# Substitution Problems for a Minibinder against a Fis Family Transcriptional Regulator

The target is a Fis family transcriptional regulator from Burkholderiaceae; the sequence shown may be one domain of it.

Target sequence: MTASKKRKQTHRGSSPQRHAKGLFLPMVASDADAIILGVRIALESIRRQSSGRSEAVAMAQALLLTTYVTEAGHGALAISELAKAEVSLNRVLVKGAQTGDWSFPGDVMDGLAVIVNEHDRQLREVRLGAILQAMQCVRRLVDKAPDAVAGESICERPEG

Starting binder, the first parent sequence: SEEELEEAIDEFFEKKGSPEARRRYRGRAPEMSLEEKLAALARSGEISARQALFLFFLLFDDDDDDDDEEKERKLRRIARIFEALLRR

Computed backbone of the complex, before any changes:
Amino acid sequence: MTASKKRKQTHRGSSPQRHAKGLFLPMVASDADAIILGVRIALESIRRQSSGRSEAVAMAQALLLTTYVTEAGHGALAISELAKAEVSLNRVLVKGAQTGDWSFPGDVMDGLAVIVNEHDRQLREVRLGAILQAMQCVRRLVDKAPDAVAGESICERPEG
Amino acid sequence: SEEELEEAIDEFFEKKGSPEARRRYRGRAPEMSLEEKLAALARSGEISARQALFLFFLLFDDDDDDDDEEKERKLRRIARIFEALLRR
């Protein structure tokens, strides 16, 4: 039988990776602060009906990232709740694009607020490497989704 | 560019849209903005909600000003999406 770990608290950053910026650690708190502030400002602007399209798209980005991080095993919300939010936000974006009315129904706003809180937690608590992988999945989602592929998760990091 | 994305959406409706959807789209398409065309695609039921969200995000991620190669890469991704959708 093999002891699984023994250099446990001896070398904290003994990772051989060149970019040992702590891909195994969460991002620096100030980075998380900056990202989430932008998202929360967008949410507040939406609540006040003071702007629309770019703030709604900011919500879409936050929702997609949160969903991919959750699908990777690091989320606290049910995937079904995230999928429901995807449908609701899509309806808002369609209405906005067709009519210029970017208002959000109150129940959609309540759901997005919960998702923004989970996004906040993920940025602060999930290791940076997983966040970066989710960002890559957002950029690559479209290459995979139309085929309903049985292949690997699109969130899988390709070798560089 | 935006024109290439508009053409891809137009082609999707011509090749995959139901006869009613195609007729409705064709009658309005010359006056529709890219946003309105994407909204029509999202309402059509031919793509998932996540796919629609991604396309909206990709369309509006224009503040990442791209050089010519990145723009071309983006357009190839979009074209591959529509090719895949057309095969369904």

Every structure and every binding outcome below is a computer estimate, and none has been measured in a laboratory.

## 1. Q51S, F56M and F60Y

Problem: Three positions on helix 4 of the binder change together: Q51S, F56M and F60Y. Is this triple mutant a stronger binder than the parent sequence?

Solution: No, it is predicted to be weaker, so the parent sequence stays as it is. In the parent, F56 packs against the target's L93 and V94, and F60 against the target's R53 and V57, while Q51 only grazes the target's P146. The mutant has no reliable modelled pose, so its new contacts cannot be read. One plausible inference is that methionine and tyrosine fill the two phenylalanine sites less well, but the three substitutions are not separated here.

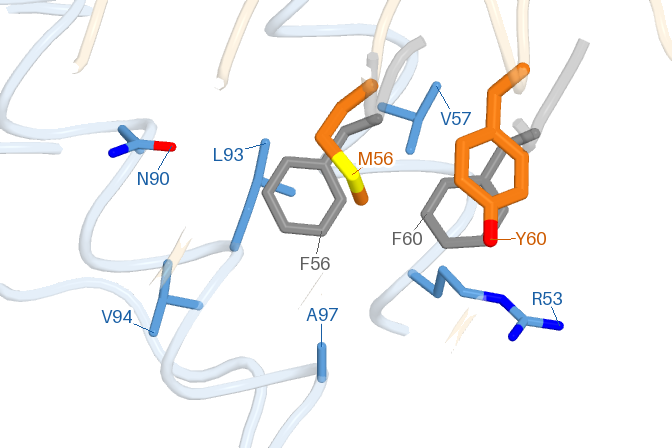
Close-up of F60Y and F56M laid onto the earlier design's pose, with the old side chains in gray, the new ones in orange and the target's R53, V57, N90, L93, V94 and A97 in blue. Dashes in these pictures mark polar contacts in a single prediction; only those that persist from model to model count as bonds in the text.

## 2. L85Q

Problem: L85 sits on helix 5 of the binder. Predict the direction in which L85Q shifts affinity for the target.

Solution: Neither direction; the predicted affinity is about the same, and the parent sequence is kept. L85 packs against the target's P146, an apolar contact. Glutamine is polar and makes no steady contact with the target, and the modelled pose shifts a little. Since losing the contact costs almost nothing in the prediction, the likely inference is that L85 contributes little at this stage.

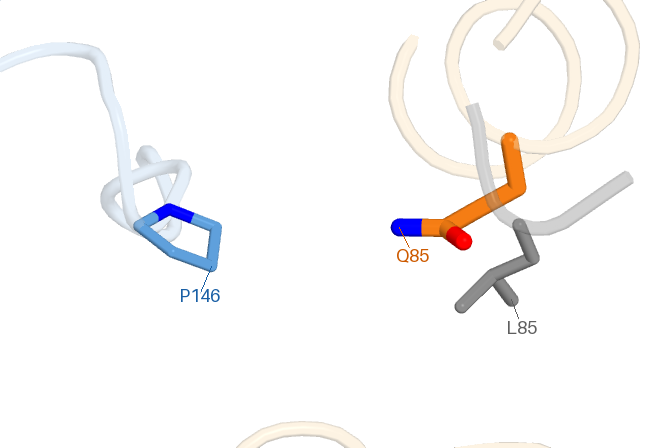
Close-up of L85Q, with the target's P146.

## 3. E36A, F60L and D61R

Problem: E36A removes a charge on helix 3, F60L trades an aromatic side chain for an aliphatic one on helix 4, and D61R reverses the charge next door. Can this triple mutant out-bind the parent sequence?

Solution: Yes, it is predicted to, and all three substitutions enter the parent sequence. E36 had only a faint touch on the target's A97 and Q98, and A36 has no steady contact. L60 still packs on the target's R53 but exchanges V57 for W102. R61 now packs on V57, where D61 touched nothing steadily. The pose also shifts, bringing the binder's F57 against the target's L64 and pairing the binder's R77 with the target's D143 in a salt bridge. That added pairing of opposite charges may help, but the gain belongs to the trio as a whole.

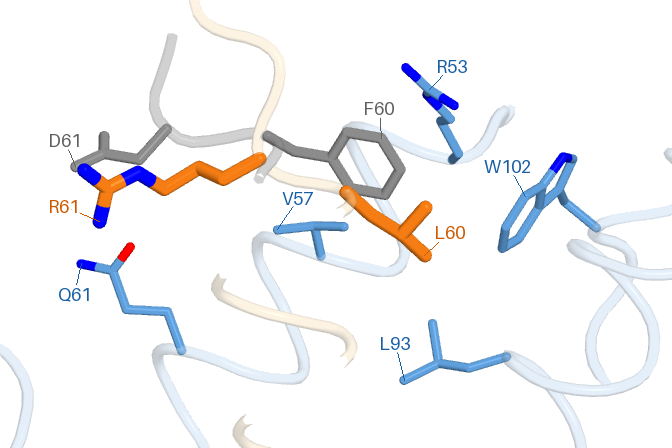
Close-up of F60L and D61R, with the target's R53, V57, Q61, L93 and W102.

## 4. F56L

Problem: F56 lies on helix 4 of the binder. Would F56L make the binder better?

Solution: Probably, yes; the mutant is predicted to bind better, and L56 joins the parent sequence. F56 packs on the target's L93 and V94, while L56 packs on N90 and L93. The pose shifts with it. The binder's E35 gives up its salt bridge with the target's R53 and packs on V94 and A97 instead, A39 leaves V94 and Q98, and S33 gains a hydrogen bond to Q98. This is a single substitution, so the gain is its own. A reasonable inference is that the smaller aliphatic side chain lets the helix settle into a better fit.

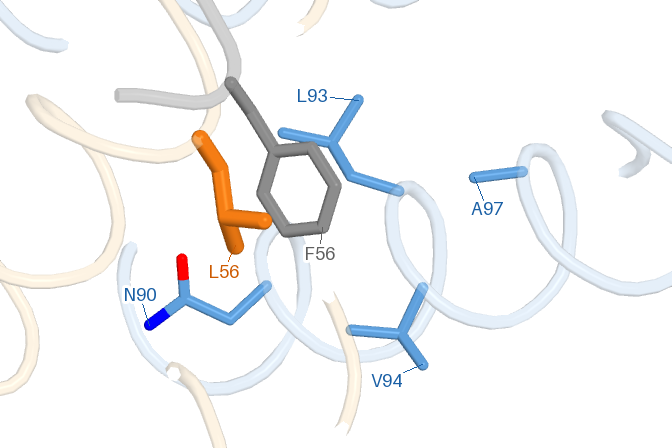
Close-up of F56L, with the target's N90, L93, V94 and A97.

## 5. L59V, L60I and R80A

Problem: L59V and L60I exchange aliphatic side chains on helix 4, and R80A shortens a charged one on helix 5. Is this triple mutant predicted to be the better binder?

Solution: No, it is predicted to be much worse, and the parent sequence is unchanged. The contacts at the edited sites do not account for so large a drop. I60 keeps the backbone hydrogen bond to the target's R53 and packs on L93 as before, adding R53 and W102. V59 loses only a faint touch on R53, and A80 loses R80's packing on P146. Elsewhere the shifted pose loses the binder's S33 hydrogen bond to Q98, E35's packing on V94 and L53's packing on A60. Which substitution is responsible remains open.

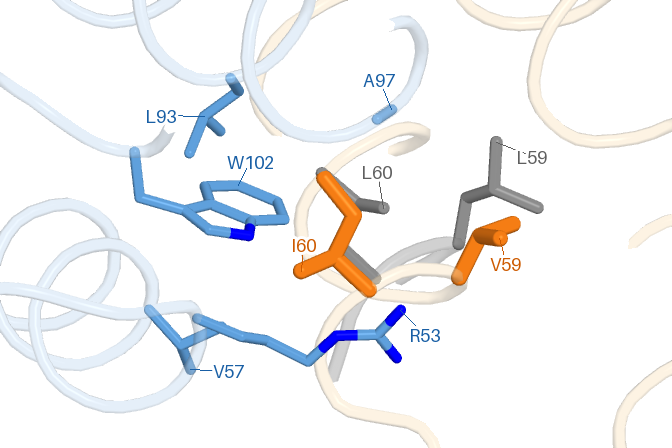
Close-up of L60I and L59V, with the target's R53, V57, L93, A97 and W102.

## 6. R50K

Problem: R50 is on helix 4, and R50K keeps its positive charge. Does R50K weaken binding?

Solution: Yes, it does, by a large margin in the prediction, so arginine stays. R50 forms salt bridges with the target's E71 and E86 and also packs on T67 and Y68. The lysine mutant has no dependable modelled pose, so its contacts are unknown. The inference is that positive charge alone is not enough here: arginine's broad, flat charged group can engage two acidic residues at once more readily than lysine's single amine.

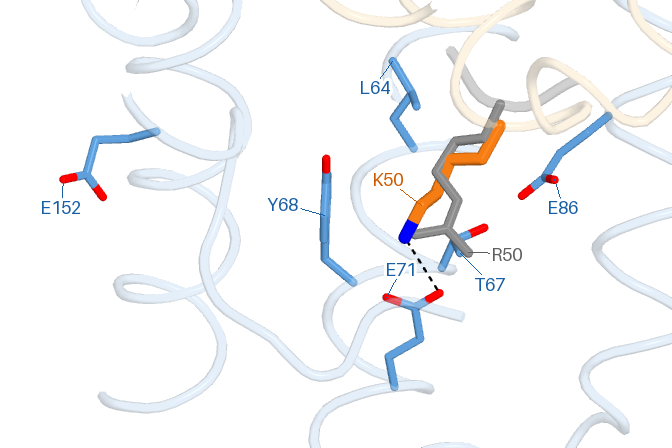
Close-up of R50K, with the target's L64, T67, Y68, E71, E86 and E152.

## 7. F54D, L60I and A84L

Problem: F54D puts an acid in place of an aromatic residue on helix 4, L60I is a second change on that helix, and A84L enlarges a residue on helix 5. Is this triple mutant a stronger binder than the parent sequence?

Solution: No, it is predicted to be far weaker, and nothing is carried forward. F54 packs on the target's L64 and L141, whereas D54 has no steady contact. I60 loses the backbone hydrogen bond to R53 and the packing on L93, and meets only Q61. L84 does gain contacts with L141 and K144, but the binder now sits in a different pose. A charged aspartate suits an apolar site poorly, which may be part of the loss, though the three changes are not separated.

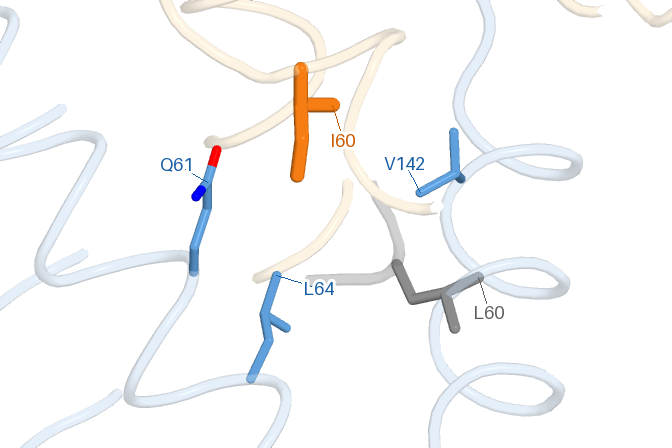
Close-up of L60I, with the old binder laid onto the new pose and the target's Q61, L64 and V142.

## 8. L58R, D62E and A84S

Problem: L58R places a charge on helix 4, D62E lengthens an acid in the loop that follows, and A84S adds a hydroxyl on helix 5. Predict the direction in which the trio shifts affinity.

Solution: Downward; affinity is predicted to drop sharply, and the parent sequence stands. L58 packs on the target's V142, D62 has a faint touch on R53, and A84 has no steady contact. No trustworthy pose emerges for the mutant. L58R looks the likeliest source of trouble, since it swaps an apolar side chain for a charged one beside a valine, but that is only an inference from a combined test.

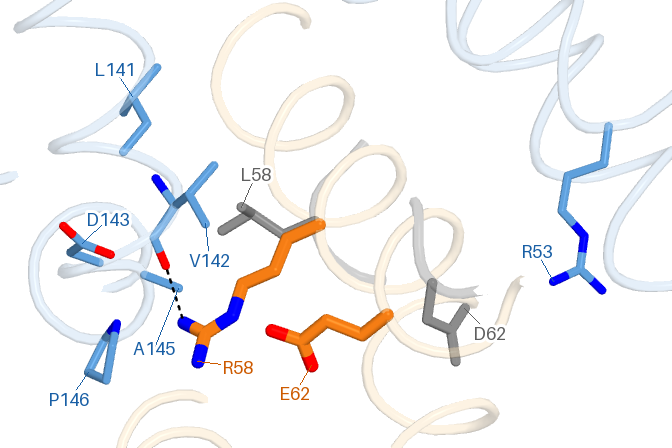
Close-up of L58R and D62E, with the target's R53, L141, V142, D143, A145 and P146.

## 9. L53E

Problem: L53 sits midway along helix 4 of the binder. Can the L53E mutant out-bind the parent sequence?

Solution: No, it is predicted to fall far short, and leucine is kept. L53 packs on the target's A60, L63, L64, E86, L89 and N90, and its backbone hydrogen-bonds to N90. The mutant's pose cannot be modelled with confidence. With only one substitution, the loss belongs to L53E itself. The likely reason is that glutamate brings a negative charge into a largely apolar pocket that also holds the acidic E86.

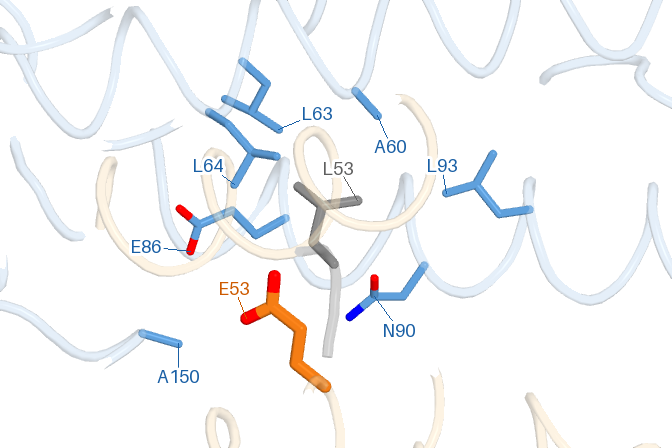
Close-up of L53E laid onto the earlier design's pose, with the target's A60, L63, L64, E86, N90, L93 and A150.

## 10. F54I

Problem: F54 is on helix 4, and F54I replaces its ring with a branched aliphatic side chain. Would F54I make the binder better?

Solution: Probably, yes; the mutant is predicted to be better, and I54 enters the parent sequence. F54 packs on the target's L64 and L141, while I54 keeps only L141. The pose shifts, so that the binder's L56 also reaches V94 and R61 packs on V142. In exchange, S33 loses its hydrogen bond to Q98, E35 its packing on V94, and L53 its packing on N90. The inference is that a compact apolar side chain suits this site, although the mixed contact changes do not fully explain the gain.

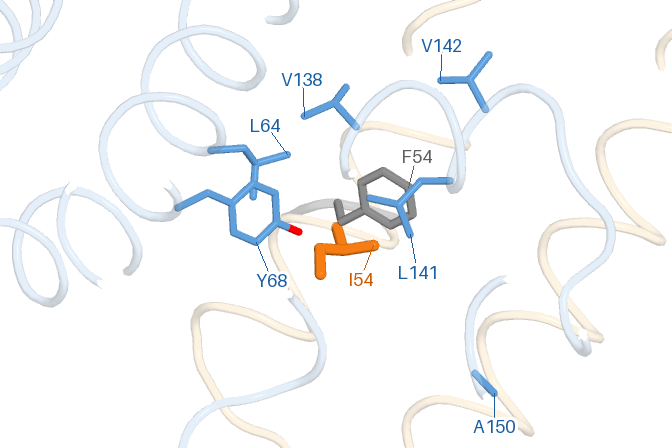
Close-up of F54I, with the target's L64, Y68, V138, L141, V142 and A150.

## 11. A42Q, L56M and L59K

Problem: A42Q enlarges a small residue on helix 3, while L56M and L59K alter two leucines on helix 4. Is this triple mutant predicted to be the better binder?

Solution: No, it is predicted to be much worse, and the parent sequence is retained. L56 packs on the target's N90, L93 and V94, while A42 and L59 make only slight contact, with V94 and R53 respectively. The mutant gives no reliable pose. L59K would bring a positive charge near the target's own positive R53, which may contribute, but the test cannot divide the blame.

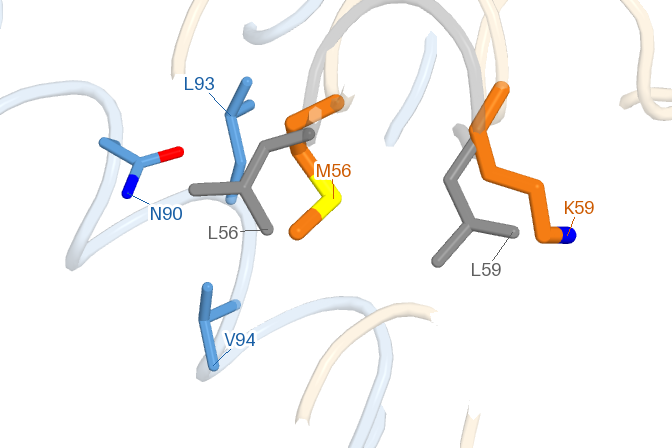
Close-up of L56M and L59K, with the target's N90, L93 and V94.

## 12. A49V, R50Q and I81V

Problem: A49V and R50Q are neighbors on helix 4, and I81V trims a side chain on helix 5. Does this combination weaken binding?

Solution: Yes, it does; the predicted loss is large, and none of the three is adopted. A49 packs on the target's E86 and V87, with a backbone hydrogen bond to N90. R50 packs on T67 and E86 and forms salt bridges with E71 and E86. I81 packs on L141. The mutant's pose is too uncertain to interpret. Glutamine is neutral and cannot form those salt bridges, so R50Q is a likely contributor, though not a proven one.

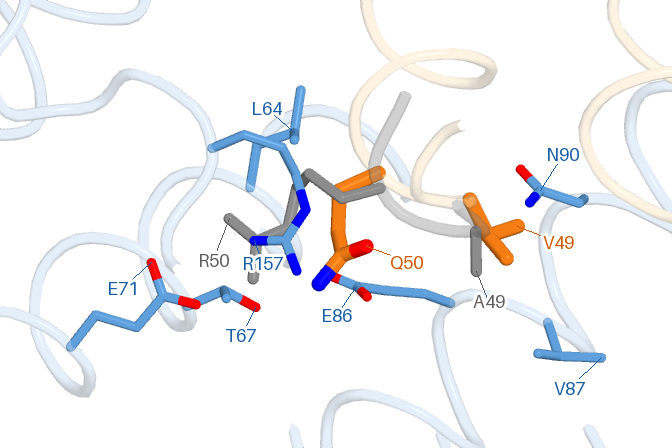
Close-up of R50Q and A49V laid onto the earlier design's pose, with the target's L64, T67, E71, E86, V87, N90 and R157.

## 13. I54L

Problem: Position 54 on helix 4 now holds isoleucine. Is the I54L mutant a stronger binder than the parent sequence?

Solution: No, it is predicted to be weaker, and I54 stays. L54 keeps the packing on the target's L141 and adds L64, so the contacts alone would suggest the opposite result. The two side chains are equally apolar and have the same number of atoms; they differ only in where they branch. The contacts leave the preference for isoleucine unexplained.

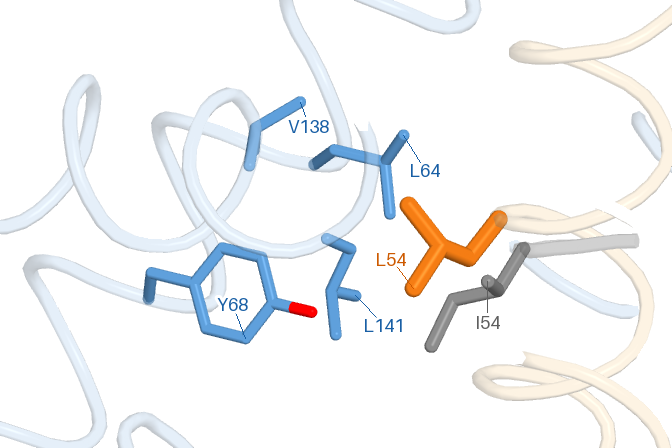
Close-up of I54L, with the target's L64, Y68, V138 and L141.

## 14. A49S, R50W and L58F

Problem: A49S adds a hydroxyl, R50W swaps a charged side chain for a large aromatic one, and L58F swaps an aliphatic one for a ring, all on helix 4. Predict the direction of the affinity shift.

Solution: Downward; affinity is predicted to fall steeply, and the parent sequence is unchanged. W50 packs widely, on the target's L64, T67, Y68, E86 and R157, and its backbone hydrogen-bonds to E86, but the salt bridges to E71 and E86 are gone. S49 hydrogen-bonds to E86 yet loses V87 and the backbone bond to N90. F58 meets V138 instead of L141 and V142. The binder's L53 also loses its backbone bond to N90. A fair inference is that added packing does not replace the lost charge pairing, with the other two changes possibly adding to the cost.

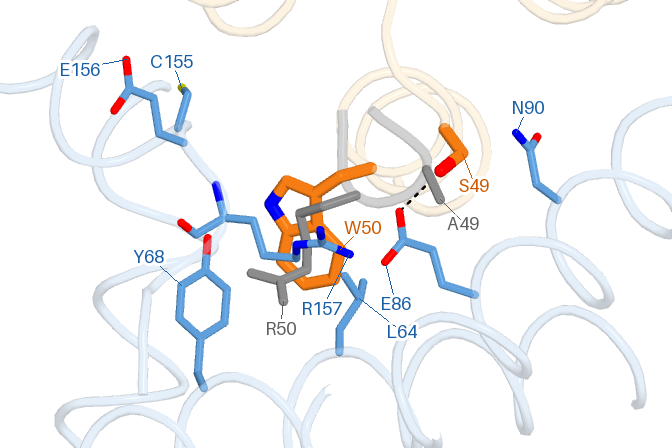
Close-up of R50W and A49S, with the target's L64, Y68, E86, N90, C155, E156 and R157.

## 15. R76E

Problem: R76 is on helix 5, and R76E reverses its charge. Can this mutant out-bind the parent sequence?

Solution: No, it is predicted to fall short, and arginine remains. Neither R76 nor E76 has a steady contact with the target. The mutant even gains packing elsewhere, from the binder's Q51 to the target's E152 and from L85 to A150. The contacts therefore do not explain the loss.

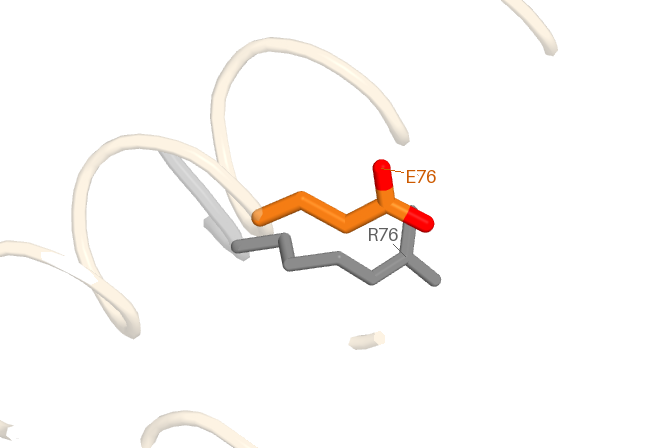
Close-up of R76E, with no target residue close enough to be drawn.

## 16. L53E, L60F and D62L

Problem: L53E and L60F alter two leucines on helix 4, and D62L removes a charge in the following loop. Would this combination make the binder better?

Solution: Probably not; it looks much worse in the prediction, and the parent sequence is kept. L53 packs on the target's A60, L63, L64, E86 and L89, with a backbone hydrogen bond to N90. L60 packs on L93 and W102, and the backbones of both L60 and D62 hydrogen-bond to R53. No dependable pose is found for the mutant. L53E alone is already predicted to be very damaging, so it probably accounts for much of the loss; the effects of L60F and D62L stay unknown.

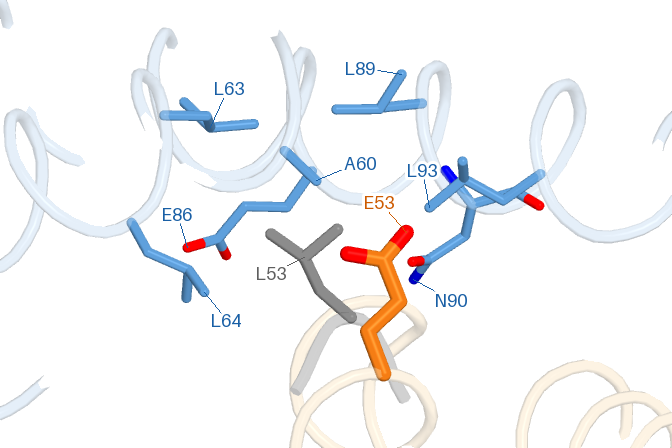
Close-up of L53E laid onto the earlier design's pose, with the target's A60, L63, L64, E86, L89, N90 and L93.

## 17. R61L

Problem: R61, near the end of helix 4, came in with an earlier trio. Is the R61L mutant predicted to be the better binder?

Solution: No, it is predicted to be worse, and R61 stays. Both side chains pack on the target's V142, so the listed contact is unchanged and does not explain the result. What leucine lacks is the positive charge and polarity of arginine, which may matter here in a way the contacts do not show.

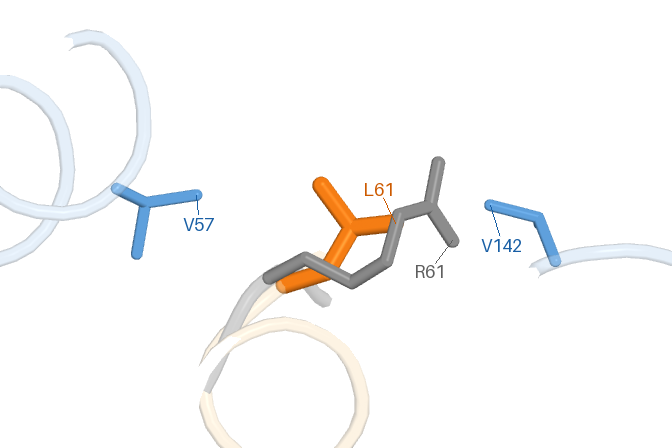
Close-up of R61L, with the target's V57 and V142.

## 18. A49V, R80K and R88Q

Problem: A49V enlarges an apolar residue on helix 4, R80K keeps its charge on helix 5, and R88Q removes one at the binder's end. Does this triple mutant weaken binding?

Solution: No, it strengthens it, according to the prediction, and all three substitutions enter the parent sequence. V49 retains all of A49's contacts: packing on the target's E86 and V87, and the backbone hydrogen bond to N90. K80 and R80 both have only faint contacts, and Q88 loses a faint one with E156. The larger change is on helix 1, where a shift in pose lets the binder's E4 and E11 form salt bridges with the target's R139 and R140. These pairings of opposite charge are a plausible source of the gain, but no single substitution can be credited.

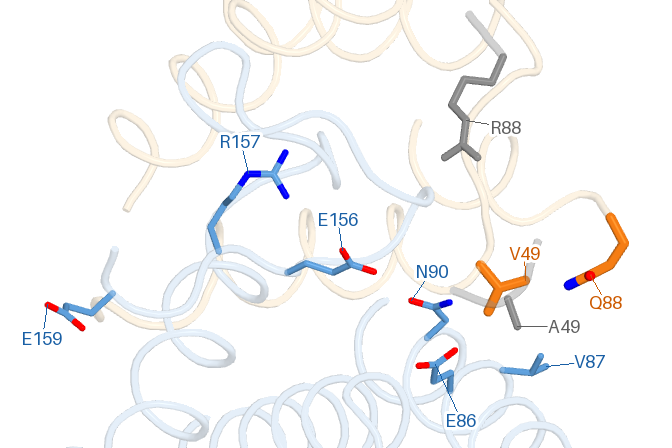
Close-up of A49V and R88Q, with the target's E86, V87, N90, E156, R157 and E159.

## The best design

The last parent sequence is the best design overall, and it is predicted to bind far better than the starting binder. It carries E36A, A49V, F54I, F56L, F60L, D61R, R80K and R88Q.

Final binder sequence: SEEELEEAIDEFFEKKGSPEARRRYRGRAPEMSLEAKLAALARSGEISVRQALILLFLLLRDDDDDDDEEKERKLRRIAKIFEALLRQ

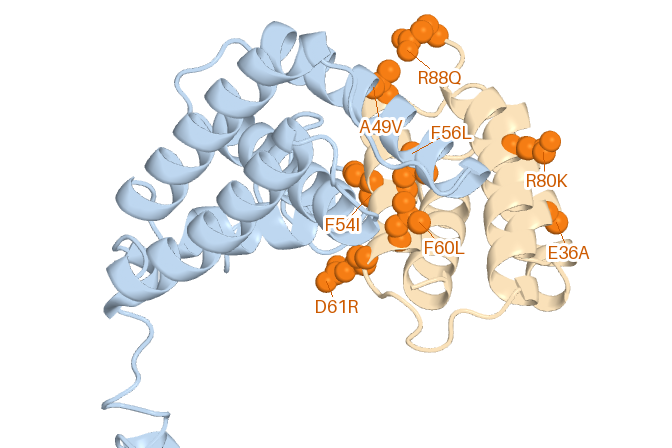
The whole final complex, with the target in pale blue, the binder in pale orange and the side chains that differ from the start as orange spheres.

## What does this target want from a binder?

The predictions favor a binder whose helix 4 carries the interface. Its center should be apolar: L53 against the target's L64, E86, L89 and N90, I54 against L64, Y68 and L141, and L56 against N90, L93 and V94. Glutamate at 53 is the clearest thing to avoid. At 54, isoleucine is favored over both phenylalanine and leucine, and at 56 leucine is favored over phenylalanine. Methionine at 56 appears only in losing combinations.

Position 50 calls for arginine, facing the target's acidic E71 and E86. Lysine alone is predicted to be very costly, and glutamine and tryptophan each appear in combinations that fare badly. Beside it, position 49 accepts a small apolar side chain; valine features in both a losing and a winning trio, so its own effect is unsettled.

At 60, leucine arrives with a winning trio, while tyrosine, isoleucine and phenylalanine appear only in losing ones, so leucine is the safer choice, not a proven one. Arginine at 61 is favored over leucine, and arginine at 76 over glutamate, though the contacts explain neither. Position 85 seems tolerant, at least of glutamine.

Finally, the target's basic R139 and R140 seem to welcome acidic partners, as E4 and E11 on helix 1 provide in the best design. That remains an inference, since neither glutamate was itself varied.